# Tuning a minibinder along the edge strand of a DUF192 protein

The starting design was an 84-residue minibinder that laid its second strand along an exposed strand of the target, a DUF192 domain-containing protein from Candidatus Terrybacteria.

Target sequence: MFRSSLDWKGGMLFVFRRERSIPIWMFGMRIPLDILWIDAEKRVVHIERNVSPCKDVFCPTLISPKRAQYVLEVNAGVAEEAGISEGAVMVLREGREF

Starting binder: QYFEDLEEVIQFFADNPNEEVLPFIVKAKPGETLEEYRERVARIVRRIFERIPGSEVRILEFKDENGNVVFLIFIMADASDINQ

The two are predicted to dock like this:
Amino acid sequence: MFRSSLDWKGGMLFVFRRERSIPIWMFGMRIPLDILWIDAEKRVVHIERNVSPCKDVFCPTLISPKRAQYVLEVNAGVAEEAGISEGAVMVLREGREF
Amino acid sequence: QYFEDLEEVIQFFADNPNEEVLPFIVKAKPGETLEEYRERVARIVRRIFERIPGSEVRILEFKDENGNVVFLIFIMADASDINQ
């Protein structure tokens, strides 16, 4: 599991310095999540929906078929309710600057 | 499950003082221009800071190939920070 410079509560955005293969190990998740892999152009390239928490040392590792530079973890169901699918383009903004 | 009304979000934090922030989804309204939509989101963010002065807010904007936009607003707050 890789963590980098951008963390916030209620969701987790992992930011990598370069595009790469990013495996996500399911161990230690507290709640079900939607997980979005996002490439260097900020496009959603792969989504795993409703990923269940796993507390076993044999927890599976999720592997995107596409390279990514960002991984977004949100509460399960958020991607569907927001209408976010592969191909969507993400922009991150600070509330104070919006 | 998501929240569409800021008062629902405020009540959620008041009722669940140890909970982590949930995303607040804002969808465009029928007939709303992109400029009107973004302005409405800005007003919502200002109200969040007014109602929860100690909060931090992050906004993710997602745009599809047809130009449709949705905003996810992440609010990080402590229940003790809520203005009554």
């Amino acid at each position: 599991m890789f963590r980098s410079s951008l963390d916030w509560k209620g969701g987790m955005l992992f930011v990598f310095r370069r595009e790469r293969s990013i495996p996500i190990w399911m161990f230690g998740m507290r709640i079900p999540l939607d997980i979005l892999w996002i490439d260097a152009e900020k496009r959603v390239v792969h989504i795993e929906r409703n990923v269940s928490p796993c507390k076993d040392v044999f927890c599976p590792t999720l592997i995107s078929p596409k390279r990514a530079q960002y991984v977004l973890e949100v509460n399960a169901g958020v991607a569907e309710e927001a209408g976010i699918s592969e191909g969507a383009v993400m922009v991150l903004r600070e509330g104070r600057e919006f | 499950q998501y929240f569409e009304d800021l008062e629902e979000v405020i009540q959620f934090f008041a009722d669940n003082p140890n909970e982590e922030v949930l995303p607040f989804i804002v969808k465009a309204k029928p007939g709303e221009t992109l400029e009107e939509y973004r302005e409405r989101v800005a007003r919502i963010v200002r109200r969040i800071f007014e109602r929860i002065p100690g909060s931090e807010v992050r906004i993710l904007e997602f745009k599809d190939e047809n130009g449709n936009v949705v905003f996810l607003i992440f609010i990080m707050a402590d229940a003790s920070d809520i203005n009554q």

All structures and binding changes here were computed, and none was checked by experiment.

Binder residues Val57, Ile59, Glu61 and Lys63 formed backbone hydrogen bonds with target Gly95, Arg93, Val91 and Val89. On one side of this pairing, binder Leu60, Phe62, Leu72 and Phe74 covered a hydrophobic patch stretching from target Trp8 to Ile84. On the other, the binder's second helix met the target's tail around Gly95 and Phe98.

Each mutant was built on and compared with the best design so far, called the working design.

## The paired strand and its neighbours

The mutant p.Phe49Gln + p.Leu60Ile gave a large predicted loss. Binder Phe49 had rested against target Gly95 and Arg96, and Leu60 against target Trp8, Leu72, Met90 and Leu92. The mutant could not be placed reliably, so its contacts were unknown. Polar glutamine or β-branched isoleucine may have spoiled the fit.

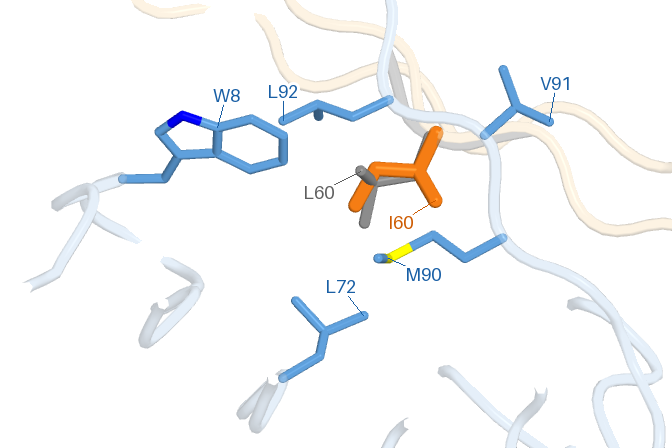
The edit p.Leu60Ile, old side chain gray and new orange, with target Trp8, Leu72, Met90 and Leu92 in blue. Dashes in these pictures mark polar contacts in a single prediction; a bond that most other predictions lack is treated as absent in the text.

With p.Val57Tyr + p.Arg58Ala, predicted affinity decreased sharply, again without a trustworthy pose. Binder Val57 had sat against target Gly95, while Arg58 had touched target Trp8 and formed a salt bridge with Glu94. Alanine cannot make that bridge, and tyrosine may have crowded the end of the strand.

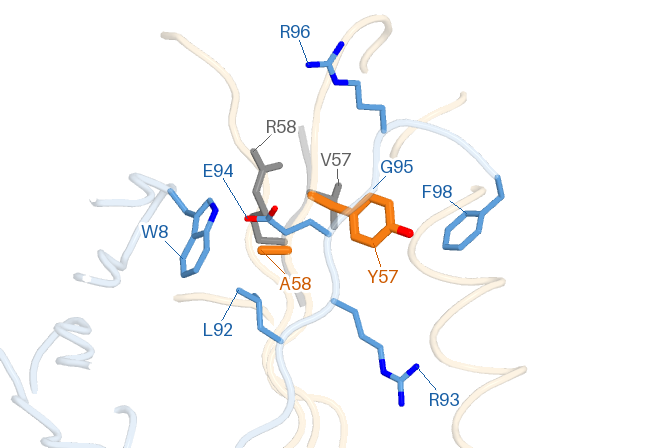
The edits p.Val57Tyr + p.Arg58Ala near target Trp8, Glu94 and Gly95.

The mutant p.Tyr2Gly + p.Pro23Ala + p.Val57Leu left predicted affinity about level and was not kept. Binder position 2 let go of target Glu81, Ala23 gained a backbone bond to target Lys9, and Leu57 retained the one to target Gly95. The pose shifted, and target Trp8 traded binder Arg58 and Leu60 for Glu8, Val9 and Leu22, perhaps an even exchange.

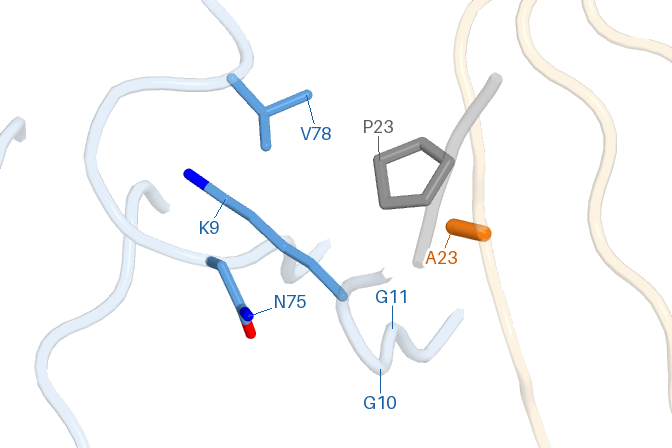
The edit p.Pro23Ala near target Lys9, Gly10, Asn75 and Val78.

By the model, p.Glu20Ser + p.Arg58Val + p.Phe62Leu was less likely to bind. Binder Glu20 had lacked a steady partner, Arg58 had bridged to target Glu94, and Phe62 had nestled among target Val44, Leu72, Ile84, Ala88 and Met90. Leucine may have underfilled that site, but no dependable pose was available to check.

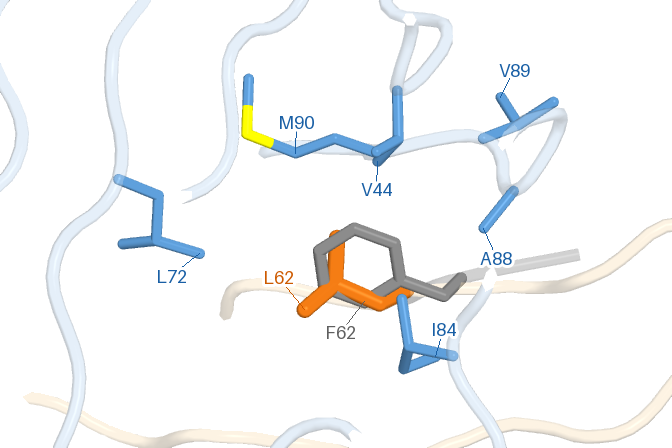
The edit p.Phe62Leu among target Val44, Leu72, Ile84 and Met90.

A predicted loss followed p.Ala42Arg + p.Glu61Asp. Binder Arg42 still touched target Phe98, and Asp61 preserved both the backbone bond to target Val91 and the salt bridge to Arg93, so local contacts explained little. Farther off, target Trp8 lost binder Leu60 and gained Val21.

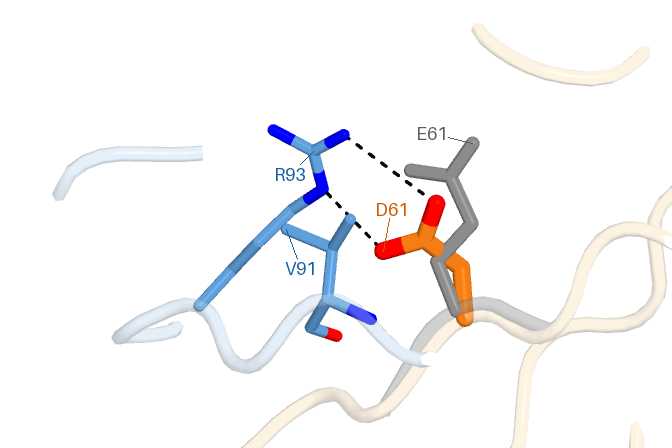
The edit p.Glu61Asp beside target Val91 and Arg93.

For p.Glu4Leu + p.Lys63Glu, predicted affinity increased, and this became the working design. Binder Leu4 leaned on target Glu81, whose charge may have repelled the old glutamate. Binder Tyr2 also reached target Gly77, and Ile25 reached target Val78. Binder position 63 kept its backbone bond to target Val89 despite the charge reversal. Either edit could have contributed.

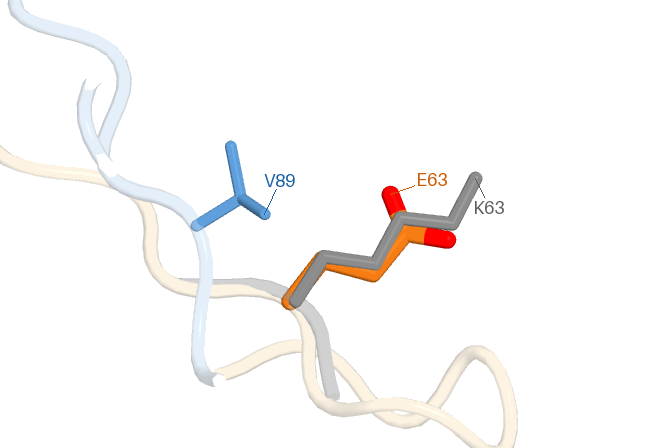
The edit p.Lys63Glu beside target Val89.

## The target's tail and helix

The mutant p.Leu22Ala + p.Phe49Tyr brought a predicted gain and was carried forward. Binder Phe49 had by then touched only target Gly95, whereas Tyr49 also lay against Arg96 and hydrogen-bonded to its backbone. Binder position 22 had no steady contact either way, though an indirect effect remained possible.

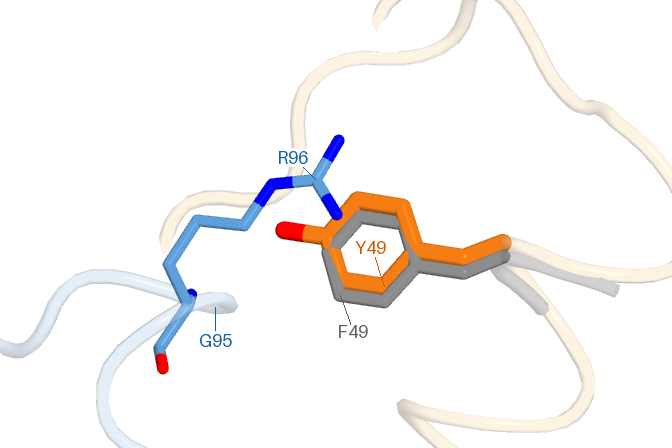
The edit p.Phe49Tyr beside target Gly95 and Arg96.

Predicted affinity decreased steeply with p.Phe71Gly + p.Leu72Val. Binder position 71 lost target Phe98, position 72 lost target Val78 and Ile84, and binder Lys27 lost its hydrogen bond to target Glu81. Smaller side chains probably left hydrophobic surface uncovered, and glycine may also have loosened the third strand.

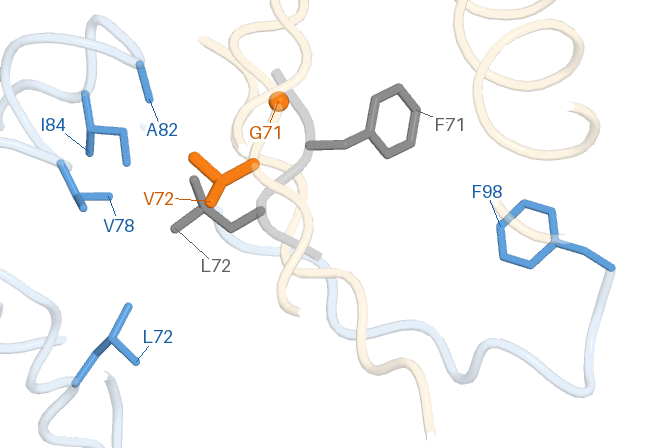
The edits p.Phe71Gly + p.Leu72Val near target Val78, Ala82, Ile84 and Phe98.

The model rated p.Tyr2Lys + p.Val45Trp far less likely to bind. Binder Lys2 formed a salt bridge with target Glu81 but gave up the ring's contacts with Gly77 and Val78, and binder Leu4 disengaged. Binder Trp45 stayed on target Gly95 and added a hydrogen bond. The new polar bonds apparently could not offset lost packing or added bulk.

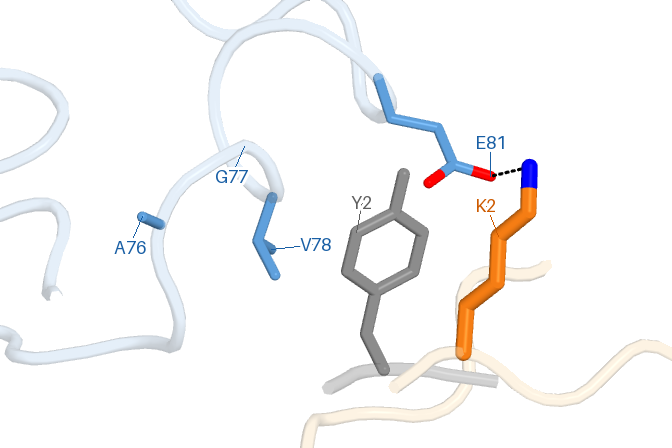
The edit p.Tyr2Lys near target Gly77, Val78 and Glu81.

## Along the strand from target Glu94 to Val91

The mutant p.Glu20Lys + p.Val45Leu + p.Arg58Glu produced a predicted loss. Binder Lys20 found no steady partner, and position 45 moved from target Gly95 to Phe98. Binder Glu58 lost arginine's hold on target Trp8 and Glu94. With both contact sites altered, the cause could not be isolated.

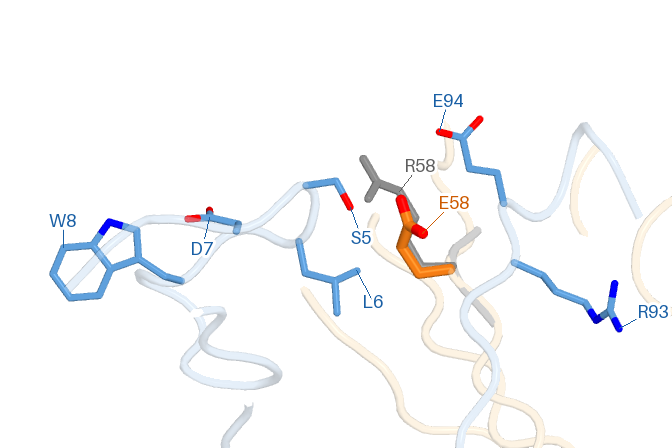
The edit p.Arg58Glu near target Trp8, Arg93 and Glu94.

Predicted affinity hardly moved with p.Arg58Asp + p.Ile73Leu, which was set aside. Binder position 73 stayed off the target, while Asp58 also gave up target Trp8 and the Glu94 salt bridge. That bridge therefore seemed dispensable, casting suspicion on the companion edits in earlier Arg58 mutants.

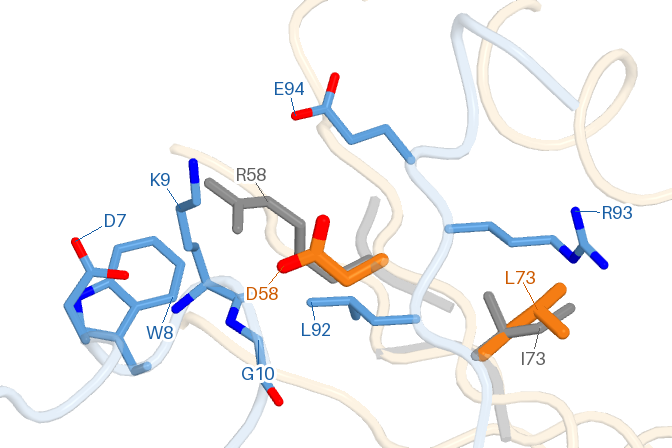
The edits p.Arg58Asp + p.Ile73Leu with target Trp8, Lys9 and Glu94.

The mutant p.Tyr49Phe + p.Gly54Asp was about as likely to bind, by the model, and was not adopted. Binder Phe49 touched target Gly95 and Arg96 without the hydrogen bond, and binder Asp54 made no lasting contact. This suggested that the hydroxyl alone had not explained the earlier gain.

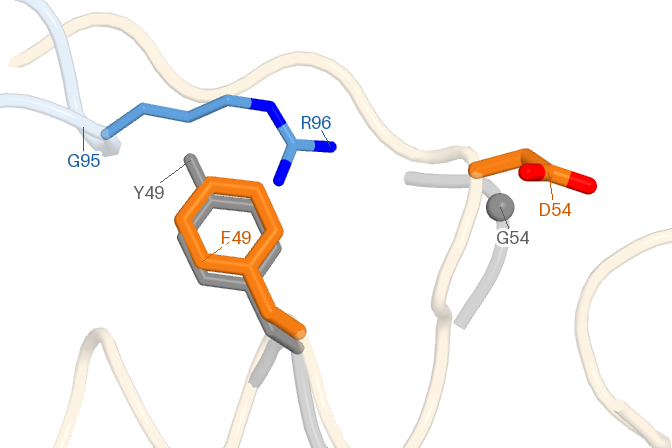
The edits p.Tyr49Phe + p.Gly54Asp with target Gly95 and Arg96.

A large predicted loss came with p.Gln1Ala + p.Leu4Val + p.Glu61Asp. Binder Ala1 kept the backbone bond to target Asn75, but the shorter Val4 no longer reached target Glu81. Binder Asp61 again retained its bonds, although packing was lost between binder Ile59 and target Arg93, and between binder Val70 and target Ile84. Shortening position 4, position 61 or both may have been responsible.

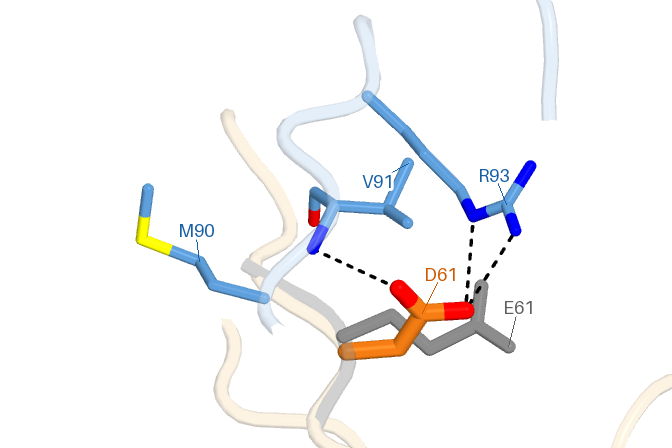
The edit p.Glu61Asp near target Met90, Val91 and Arg93.

## The binder's N-terminal loop and first strand

With p.Tyr2Phe + p.Val21His + p.Pro23Leu, predicted affinity increased, giving a new working design. Binder Phe2 still covered target Gly77, Val78 and Glu81 without tyrosine's hydrogen bond, while binder position 21 lost target Met12. Binder Pro23 had only grazed target Asn75, but Leu23 settled against Val74 and Val78. This hydrophobic contact plausibly helped, though it was not tested alone.

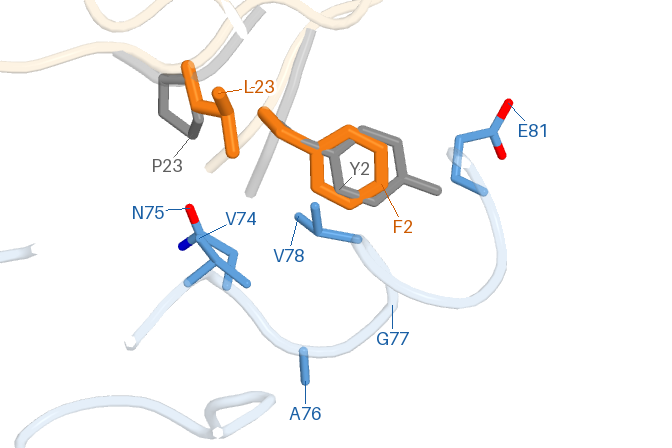
The edits p.Tyr2Phe + p.Pro23Leu near target Val74, Gly77, Val78 and Glu81.

The mutant p.Gln1Asn + p.Gly54Ala made no clear difference to predicted affinity, so the working design stood. Binder position 1 held target Asn75 through a backbone bond, which needs no particular side chain, and binder position 54 remained unengaged.

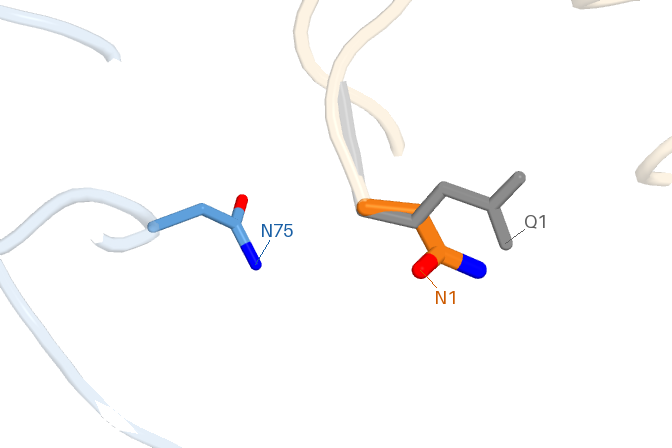
The edit p.Gln1Asn beside target Asn75.

For p.Gln1Asn + p.Arg58Asp + p.Met76Glu, predicted affinity held steady, and the edits were dropped. Binder Asn1 only brushed target Asn75. Binder Asp58 stayed against target Trp8 and bridged to Lys9 instead of Glu94, while binder Glu76 also met target Lys9. One charge pair may have replaced another.

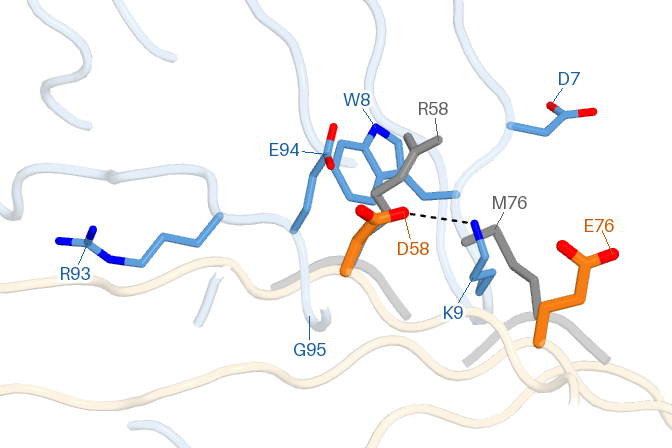
The edits p.Arg58Asp + p.Met76Glu near target Trp8, Lys9 and Glu94.

The prediction for p.Gln1Asn + p.Glu35Ala was essentially neutral, and neither edit was kept. Binder Asn1 lost the bond to target Asn75 at little apparent cost, and binder position 35 had no steady contact before or after.

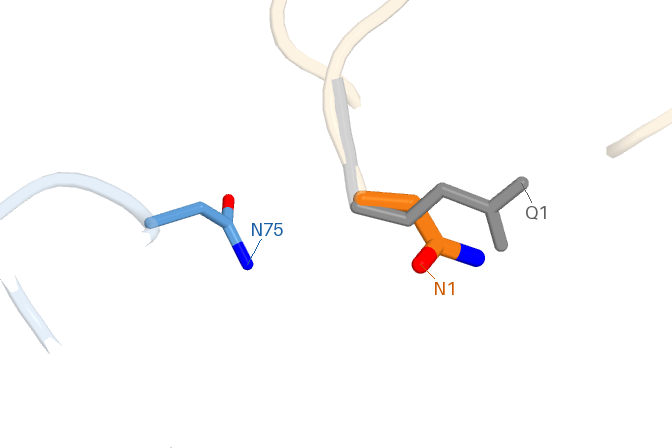
The edit p.Gln1Asn with target Asn75.

## The whole interface

The best design carried p.Tyr2Phe + p.Glu4Leu + p.Val21His + p.Leu22Ala + p.Pro23Leu + p.Phe49Tyr + p.Lys63Glu. By the model, it was far more likely to bind than the start, and its interface was predicted with confidence.

Final binder: QFFLDLEEVIQFFADNPNEEHALFIVKAKPGETLEEYRERVARIVRRIYERIPGSEVRILEFEDENGNVVFLIFIMADASDINQ

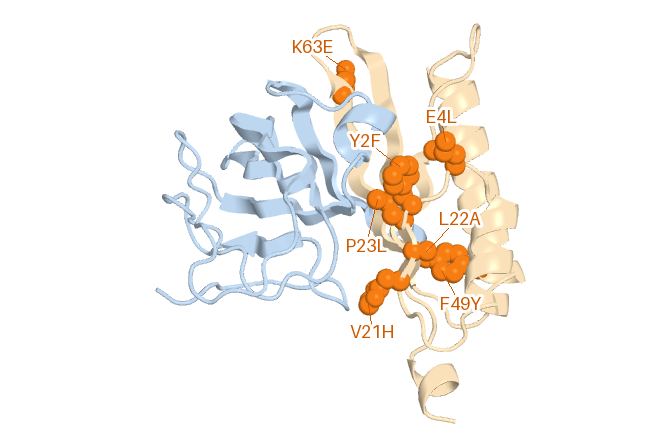
The final complex, target pale blue and binder pale orange, with side chains that differ from the start as orange spheres.

The predictions favored a binder whose positions 57, 59, 61 and 63 paired with the target's backbone, supported by the large hydrophobic side chains of Leu60, Phe62, Phe71, Leu72 and Phe74. They also favored nonpolar cover around target Val78 and Glu81, supplied by an aromatic ring at binder position 2 and leucines at 4 and 23. An aromatic ring at binder position 49 suited the target's tail, and glutamate at 61 suited target Arg93. Binder positions 1, 35 and 54 appeared tolerant, and 58 accepted arginine or aspartate.

Because edits always came in groups, the warnings are inferences. The predictions argued against shrinking or reshaping the central hydrophobic residues, shortening binder Leu4 or Glu61, replacing the rings at 2 or 49 with flexible polar side chains, and putting bulky aromatics at 45 or 57 beside target Gly95.